# Substitutions in a minibinder directed at a bacterial glutathione S-transferase

The target was a glutathione S-transferase from Pseudomonadota, one of a family of enzymes that conjugate glutathione to electrophilic compounds.

Target sequence: MKLYDFEPAANAQRVQVFIREKDIEIPTEQLNVREGRQFSEPFTSMNPFHCVPFLELDDGTVISESISICRYLEEIYPNPALFGTTAETRAIIDMWLRRFELDGFIPMLHAVRNHVENFKGRVVPGTRTDLPQSPEMVSRGIEMGKIFLERVEPHMADNEFVAGSRFSVADITAFFTVKLTRPLEIDINSSYPAIGAWMDRMYKRRAFNI

Starting binder sequence (64 residues): RRFRRRNWSDDEMFDYLIDKFFGGNVDDLSDKQIKSLYLLYLFFFGDDDYETFLRFYRRWRRRR

Predicted complex (target, then binder):
């Protein structure tokens, strides 16, 4: 199998953190997204959504989406388990993955892509469009992000990790969700101290620092 | 440094951002554009405060 990646991208970093937490090595090729290589052949045929990362299997099957790639890798490399091992733990981890992705990451990602002028023409990841940036997407995305963080704060005060007492893939997704507060200038440590303390614990993990 | 890309130096990070988002032009950046560069740095690479970022940017700029 071969991972096609671009290290600066947040979605690629989710897969790399997962690989490091598994203590595994996956053959990786860096795509030069500076030159738009993801929009040229053979990469257009392999991945018509043009997002990185994506994983090519030995039979030529292509898996995109960071969590889908991680879920495939967990089936091949089950230890340490990061998606859970029982029906209950698998469901709780998936519940938190979906909460962070849908209610935190997506609203705040759209806020960043509509806020930073340099994303003009790139407001939808993996596209090149003339869709204009929207100031309303910025304000609504920040508001939705803050509502989500307020709802999560007491949960993080009561739990060591996002899905309970054990580290999971939900912590990886949550870490990159909370990182979006930085370019949105939301002060986590003053407004959401339990989330801030959890972020500090994630930063101390080897996989998050190398 | 809390979270960093494994294979990129600070100079490579700034080279990437300037080339991709500013057309390689460092001489015309306004204070607003330097702030946008900081937000891109936070999005892609680092978690440093603005003052620390400015020290890295100014060091990088002097070599260009």
């Amino acid at each position: 199998m071969k991972l096609y990646d671009f290290e600066p991208a947040a979605n690629a970093q989710r897969v790399q953190v997962f690989i490091r937490e598994k203590d595994i090595e996956i053959p990786t090729e860096q795509l030069n997204v500076r030159e738009g290589r993801q929009f040229s052949e053979p990469f257009t045929s392999m991945n018509p959504f043009h997002c990185v990362p994506f994983l090519e299997l030995d039979d030529g099957t292509v898996i995109s989406e960071s969590i889908s790639i991680c879920r495939y890798l967990e089936e091949i490399y089950p230890n340490p388990a990061l998606f859970g091992t029982t029906a209950e733990t698998r469901a709780i981890i998936d519940m938190w993955l979906r909460r962070f992705e849908l209610d935190g990451f997506i609203p705040m990602l759209h806020a960043v892509r509509n806020h930073v002028e340099n994303f003009k023409g790139r407001v939808v990841p993996g596209t090149r469009t003339d869709l204009p940036q929207s100031p309303e997407m910025v304000s609504r995305g920040i508001e939705m992000g803050k509502i989500f963080l307020e709802r999560v704060e007491p949960h993080m005060a009561d739990n060591e990790f996002v899905a309970g007492s054990r580290f999971s893939v939900a912590d990886i997704t949550a870490f990159f969700t909370v990182k979006l507060t930085r370019p949105l200038e939301i002060d986590i440590n003053s407004s959401y101290p339990a989330i801030g303390a959890w972020m500090d614990r994630m930063y101390k993990r080897r996989a998050f620092n190398i | 440094r809390r979270f960093r890309r494994r294979n990129w130096s600070d100079d490579e990070m700034f080279d990437y951002l300037i080339d991709k988002f500013f057309g390689g032009n460092v001489d015309d950046l306004s204070d607003k554009q330097i702030k946008s560069l900081y937000l891109l740095y936070l999005f892609f690479f680092g978690d440093d405060d603005y003052e620390t970022f400015l020290r890295f940017y100014r060091r990088w700029r002097r070599r260009r």

The site on the target comprised an N-terminal stretch (Phe6 to Arg20), a central region (Leu109 to Arg122), a helix and loop (Phe175 to Glu185), and residues near the C terminus. The binder met this surface with its N-terminal loop, its first two helices and the loop following helix 2.

All structures and effects on binding came from computational prediction, and none was measured. Each mutant was made from the running best and compared with it.

## 1. Arg6 to Thr and Lys20 to Glu

Binder Arg6, in the N-terminal loop, lay against target Arg20, and binder Lys20, in helix 1, lay against target Arg122. Changing them to Thr and Glu was predicted to improve binding, and the mutant became the running best.

Thr6 touched target Glu7, while Glu20 formed a salt bridge and a backbone hydrogen bond with target Arg122. Relief of two like-charge pairings probably helped, although neither substitution was tested alone.

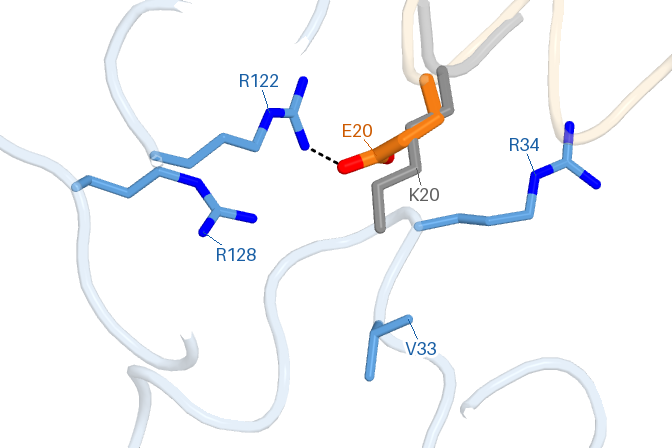
Binder Lys20 to Glu, with the old side chain in gray, the new one in orange, and target Val33, Arg34, Arg122 and Arg128 in blue. Throughout, dashed lines are the polar contacts of just the one model drawn; the text follows the consensus of the predictions, so the two can differ.

## 2. Tyr16 to Phe

Tyr16, in binder helix 1, rested on target Phe6 and Arg34. Its replacement by Phe left predicted binding about the same, and the running best was retained.

Phe16 kept both contacts, suggesting that the ring supplied the packing and the hydroxyl added little.

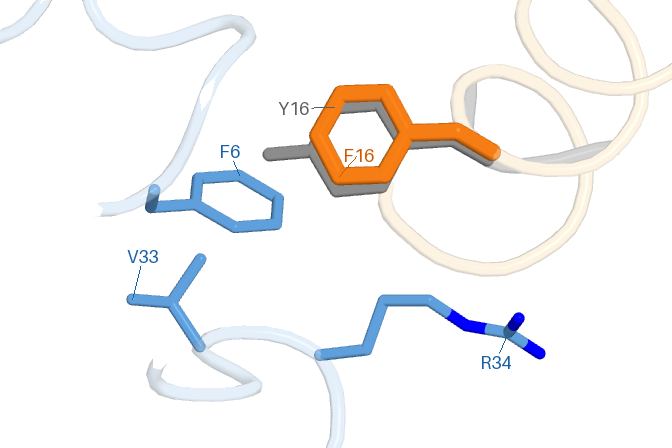
Binder Tyr16 to Phe, with target Phe6, Val33 and Arg34.

## 3. Asn7 to Ser

Binder loop residue Asn7 made a backbone hydrogen bond to target Glu7. With Ser in its place, the design was more likely to bind, by the model, and the substitution was carried forward.

Ser7 preserved that bond and added another to Glu7, and neighbouring binder Thr6 reached target Pro8. The short hydroxyl side chain was probably better placed than the amide to donate a hydrogen bond to the carboxylate.

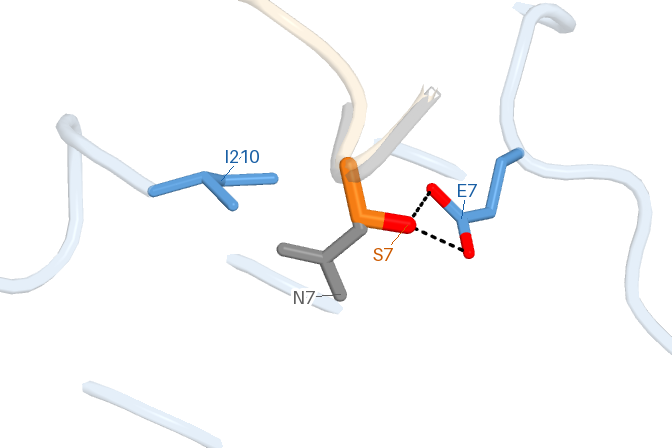
Binder Asn7 to Ser, with target Glu7 and Ile210.

## 4. Thr6 to Arg, Ser7 to Asn, Glu20 to His and Phe44 to Tyr

Binder Thr6 touched target Glu7 and Pro8, Ser7 bonded to target Glu7, and Glu20 paired with target Arg122. Phe44, in binder helix 2, contacted target Pro8, Gln13 and Phe119. The mutant was far inferior by the score and was discarded.

Arg6 and Asn7 made no lasting contact, His20 lay against target Arg34 instead of Arg122, and Tyr44 touched only target Pro8 and Ala9. Losing both the loop's hydrogen bonds and the salt bridge was a plausible cause, but the individual costs were unresolved.

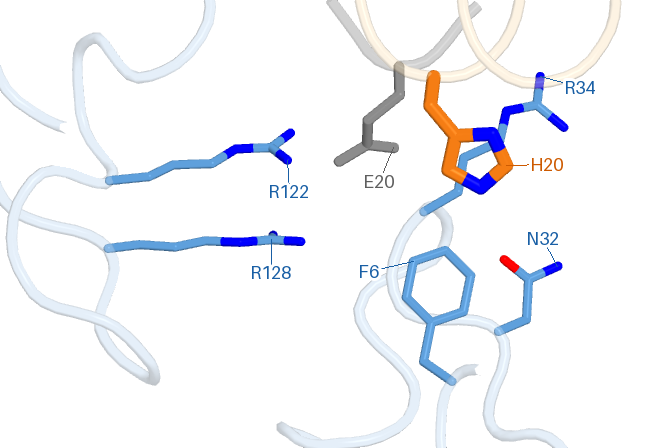
Binder Glu20 to His, with target Phe6, Asn32, Arg34, Arg122 and Arg128.

## 5. Phe22 to Asp, Leu40 to Arg, Leu42 to Val and Asp47 to Leu

In the binder's helices, Phe22 touched target Asn118, Leu40 covered target Val116, Asn118 and Phe119, and Leu42 met target Arg182 and Pro183. Binder loop residue Asp47 hydrogen-bonded to target Arg182 and Tyr203. Together, the substitutions were predicted to weaken binding greatly, and none was kept.

The model could not place this binder reliably, so no new contacts could be assigned. Putting charges at two hydrophobic contact positions may have disrupted the interface.

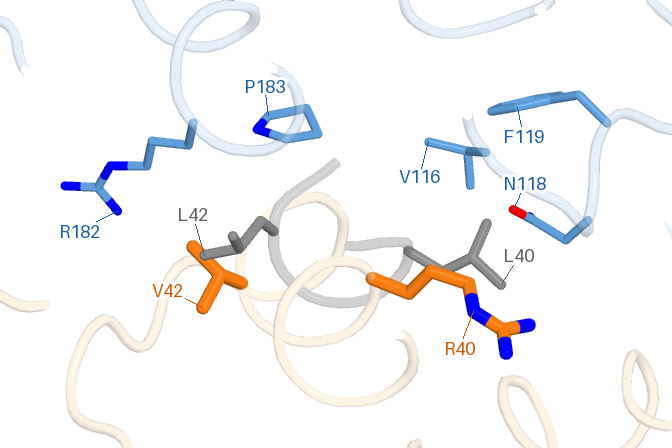
Binder Leu40 to Arg and Leu42 to Val, with target Val116, Asn118, Phe119, Arg182 and Pro183.

## 6. Phe44 to Tyr and Gly46 to Pro

Binder Phe44 lay against target Pro8 and Phe119 and made a backbone hydrogen bond to target Gln13. Gly46, just beyond binder helix 2, only grazed target Lys179. By the model, the double mutant was much less likely to bind, and it was dropped.

Tyr44 bonded to the backbone of target Pro8, and Pro46 engaged target Arg182. Farther away, binder Phe21 lost its hydrogen bond to target Asn118 and its contact with target Arg122. Proline restricts the backbone far more than glycine and may have shifted the pose, although this mutant did not separate the two substitutions.

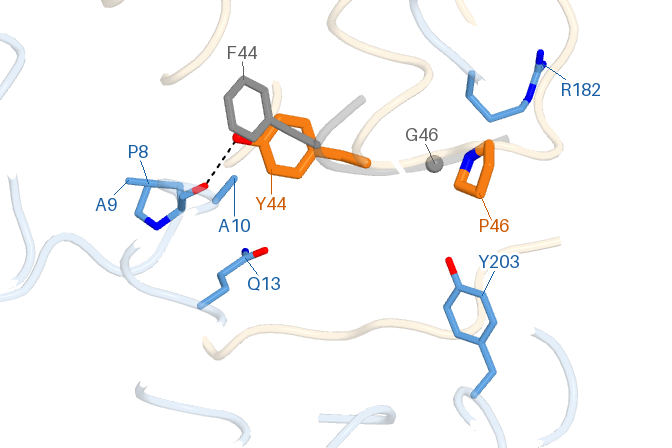
Binder Phe44 to Tyr and Gly46 to Pro, with the old binder overlaid on the new pose beside target Pro8, Ala9, Ala10, Gln13, Arg182 and Tyr203.

## 7. Leu40 to Ser and Phe45 to Ile

In binder helix 2, Leu40 contacted target Val116, Asn118 and Phe119, and Phe45 contacted target Pro8. Replacing both was expected to reduce affinity, so the running best stood.

Ile45 still reached Pro8, but Ser40 traded the leucine's packing for a hydrogen bond to target Asn118, and binder Phe21 lost contact with target Phe119. A small polar side chain probably left this largely hydrophobic patch poorly covered, though a cost from Ile45 was not excluded.

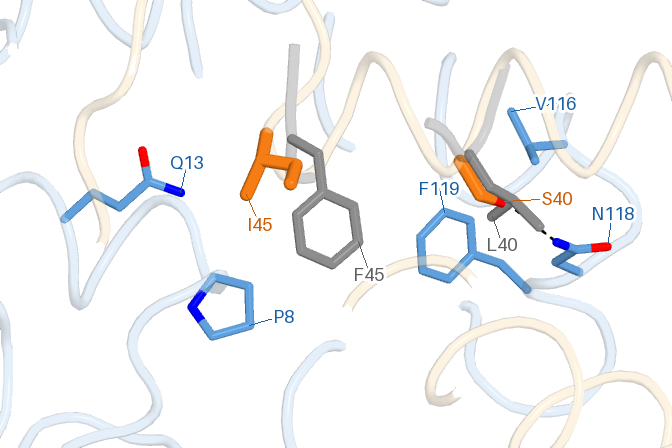
Binder Leu40 to Ser and Phe45 to Ile, with target Pro8, Gln13, Val116, Asn118 and Phe119.

## 8. Arg5 to Leu, Tyr16 to Phe, Ser36 to Asn and Phe44 to Tyr

Binder loop residue Arg5 bonded to target Gln13 and touched target Phe176. In the binder's helices, Tyr16 lay on target Phe6, Ser36 brushed target Val116 and Asn118, and Phe44 met target Pro8, Gln13 and Phe119. The combination was predicted to strengthen binding, and all four substitutions entered the running best.

Leu5 settled among target Gln13, Phe175, Phe176, Lys179 and Phe208, while adjacent binder Arg4 gained backbone hydrogen bonds to target Asn209 and Ile210. Phe16 touched target Phe6 and Arg34, Asn36 reached target Val116, and Tyr44 retained target Pro8 and Gln13.

Leucine plausibly suited an aromatic pocket bordered by a lysine better than arginine did, but its contribution was not isolated. Tyr44, previously seen in two poorly scoring mutants, was evidently tolerated here.

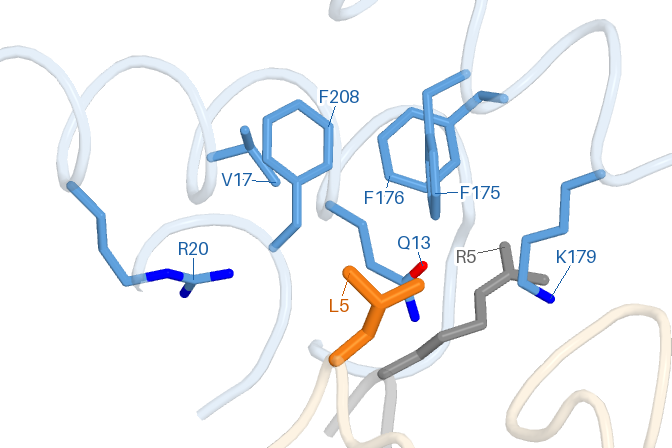
Binder Arg5 to Leu, with target Gln13, Val17, Arg20, Phe175, Phe176, Lys179 and Phe208.

## 9. Arg4 to His, Ser7 to Val, Leu39 to Ile and Leu40 to Met

Binder Arg4 bonded to target Asn209 and Ile210, and Ser7 to target Glu7. In binder helix 2, Leu39 spanned target Val116, Pro183 and Glu185, while Leu40 covered target Val116, Asn118 and Phe119. These substitutions were predicted to impair binding severely and were rejected.

His4 kept only the bond to target Ile210, and Val7 only the backbone bond to target Glu7. Ile39 lost target Val116 and Glu185, and Met40 lost target Asn118. Removal of the serine hydroxyl and a poorer fit of the reshaped hydrophobic side chains may have compounded one another.

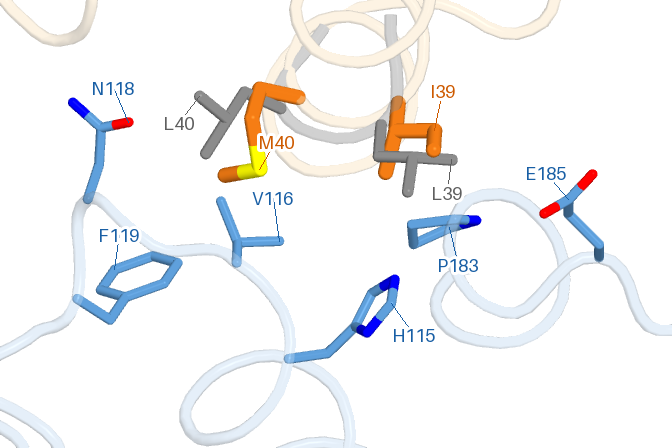
Binder Leu39 to Ile and Leu40 to Met, with target His115, Val116, Asn118, Phe119, Pro183 and Glu185.

## 10. Arg2 to Ala, Phe21 to Glu, Leu42 to Phe and Phe43 to Tyr

Binder Arg2 scarcely reached target Asn209, whereas Phe21 engaged target Asn118, Phe119 and Arg122. Binder Leu42 lay on target Arg182 and Pro183, and Phe43 occupied a pocket of target Leu109, Val112, Phe119, Leu180 and Pro183. A large reduction in affinity was expected for this mutant, which was set aside.

Ala2 had no stable partner, and Phe42 kept the leucine's packing. Glu21 lost target Phe119 and Arg122 and approached the like-charged target Glu117. Tyr43 bonded to target Arg113 but lost target Leu109 and Pro183, and binder positions 42 and 43 both lost backbone bonds to target Lys179. Charge repulsion and a hydroxyl in a nonpolar pocket were both plausible causes.

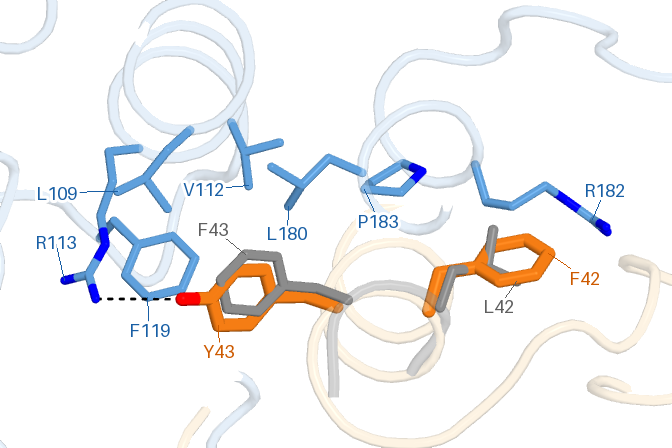
Binder Phe43 to Tyr and Leu42 to Phe, with target Leu109, Val112, Arg113, Phe119, Leu180, Arg182 and Pro183.

## 11. Phe3 to Val and Leu5 to Ile

Binder Phe3 touched target Phe175, Tyr203 and Asn209, and Leu5 sat in the pocket around target Phe175, Phe176 and Phe208. The mutant was comparable by the score and was not adopted.

Val3 retained only target Tyr203. Ile5 contacted target Gln13, Phe176 and Phe208 and added a backbone hydrogen bond to target Arg20. The loop apparently accepted other hydrophobic shapes, with new contacts perhaps offsetting those lost.

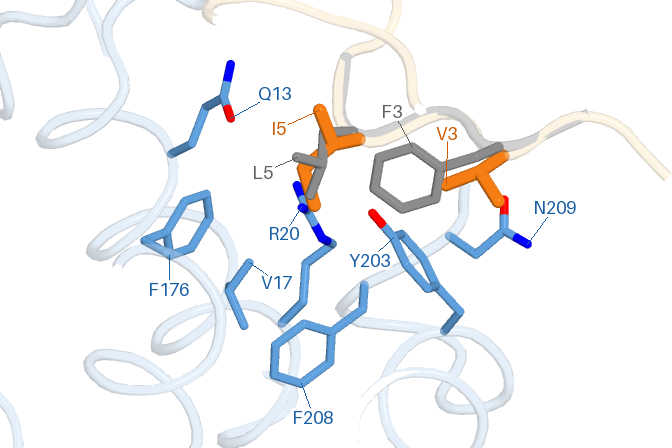
Binder Leu5 to Ile and Phe3 to Val, with target Gln13, Val17, Arg20, Phe176, Tyr203, Phe208 and Asn209.

## 12. Phe21 to Trp, Leu39 to Phe, Asp47 to Asn and Asp48 to Glu

Binder Phe21 contacted target Asn118, Phe119 and Arg122, and Leu39 contacted target Val116, Pro183 and Glu185. Both binder aspartates made backbone hydrogen bonds to target Arg182, and Asp47 also bonded to target Tyr203. Expected affinity was essentially unchanged, and the running best remained.

Trp21 and Phe39 preserved the earlier contacts, with Phe39 also reaching target His115. Asn47 and Glu48 kept the backbone bonds, although the bond to Tyr203 disappeared. Retention of most interactions probably explained the tolerance.

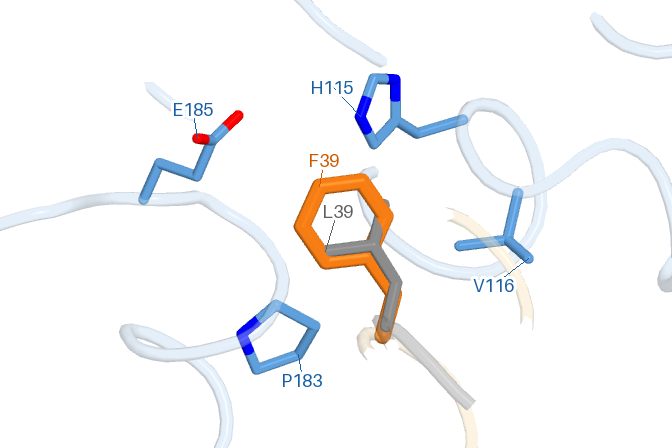
Binder Leu39 to Phe, with target His115, Val116, Pro183 and Glu185.

## 13. Gly46 to Pro

Binder Gly46, in marginal contact with target Lys179, was this time replaced alone. Proline was predicted to weaken binding sharply and was not kept.

Pro46 pressed against target Lys179 and made a backbone hydrogen bond to target Arg182. However, binder Leu42 lost its backbone bond to Lys179, and binder Leu5 lost target Phe208. The turn after helix 2 probably required a conformation that proline could not adopt, which may also explain mutant 6.

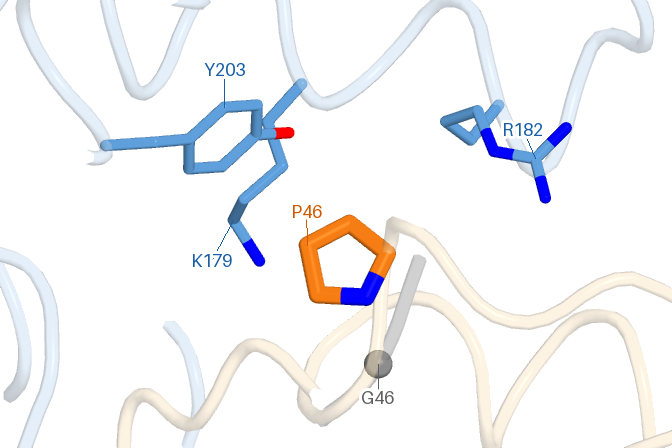
Binder Gly46 to Pro, with target Lys179, Arg182 and Tyr203.

## 14. Asp19 to Asn

Asp19, in binder helix 1, had no persistent target contact. The Asn mutant was about as likely to bind, by the model, and was not carried forward.

Asn19 only skimmed target Arg34, suggesting that charge at this peripheral position mattered little.

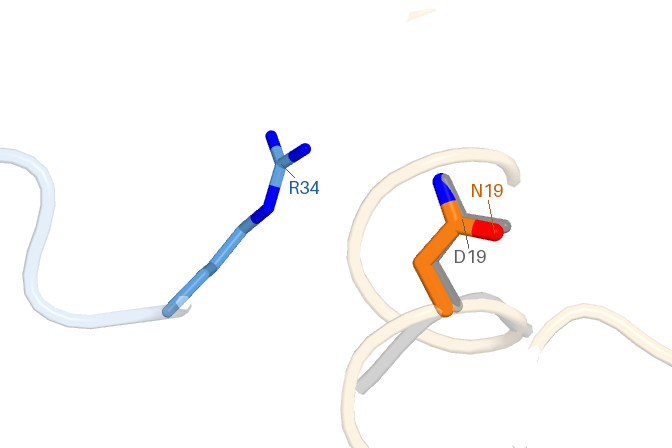
Binder Asp19 to Asn, with target Arg34.

## 15. Asp15 to Gly

Asp15, also in binder helix 1, made only glancing contact with target Arg34. Glycine had no appreciable effect on predicted binding, and the running best was retained.

Gly15 was similarly marginal to Arg34, so the side chain had probably contributed little to the interface.

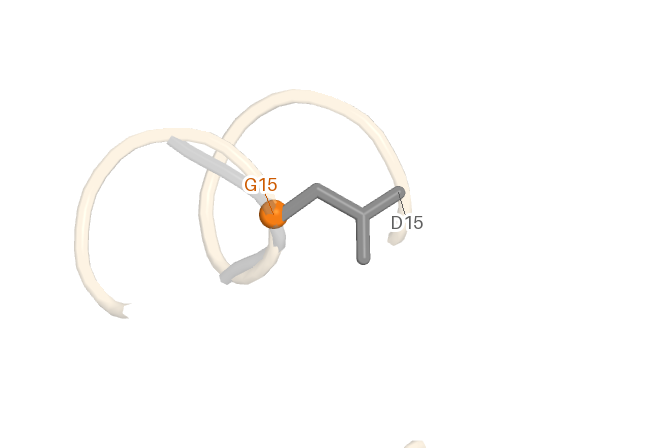
Binder Asp15 to Gly, with no target residue close enough to be drawn.

## Final design and preferences of the target

The overall best was mutant 8, which had a confidently predicted interface and was far superior to the starting design by the score. It carried Arg5 to Leu, Arg6 to Thr, Asn7 to Ser, Tyr16 to Phe, Lys20 to Glu, Ser36 to Asn and Phe44 to Tyr.

Final binder sequence: RRFRLTSWSDDEMFDFLIDEFFGGNVDDLSDKQIKNLYLLYLFYFGDDDYETFLRFYRRWRRRR

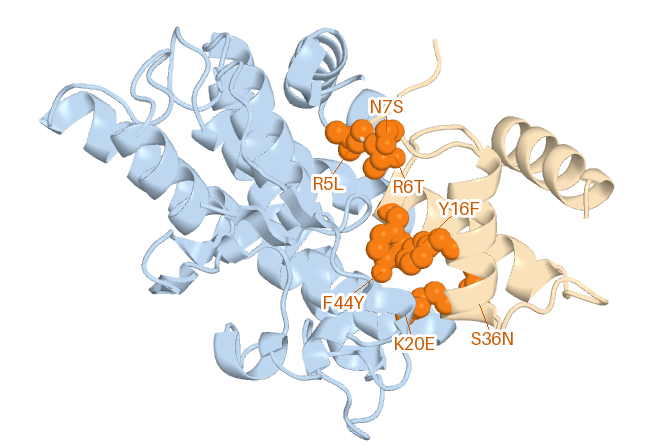
The final complex, with the target in pale blue, the binder in pale orange, and side chains that differ from the start as orange spheres.

The predictions favored a hydrophobic face on binder helix 2, with Phe43 in the pocket around target Leu109 and Leu180, Leu40 over target Val116 and Phe119, and Leu39 and Leu42 against target Pro183. Aromatic binder residues flanked it: Phe or Trp at 21 against target Phe119, Phe or Tyr at 16 against target Phe6, and Phe or Tyr at 44 against target Pro8. Leu or Ile at binder position 5 filled the pocket at target Phe176 and Phe208.

Around this packing, the predictions favored Ser at binder position 7 to bond with target Glu7, Glu at 20 to pair with target Arg122, and uncharged Thr at 6. Binder positions 4, 47 and 48 supplied backbone hydrogen bonds, while 15 and 19 tolerated the changes tried.

The clearest feature to avoid was proline at binder position 46. Although the evidence came only from combined substitutions, the predictions also disfavored positive charges facing target Arg20 or Arg122, polar or charged residues at binder position 40, acidic residues at 21 or 22, and a hydroxyl on the ring at 43.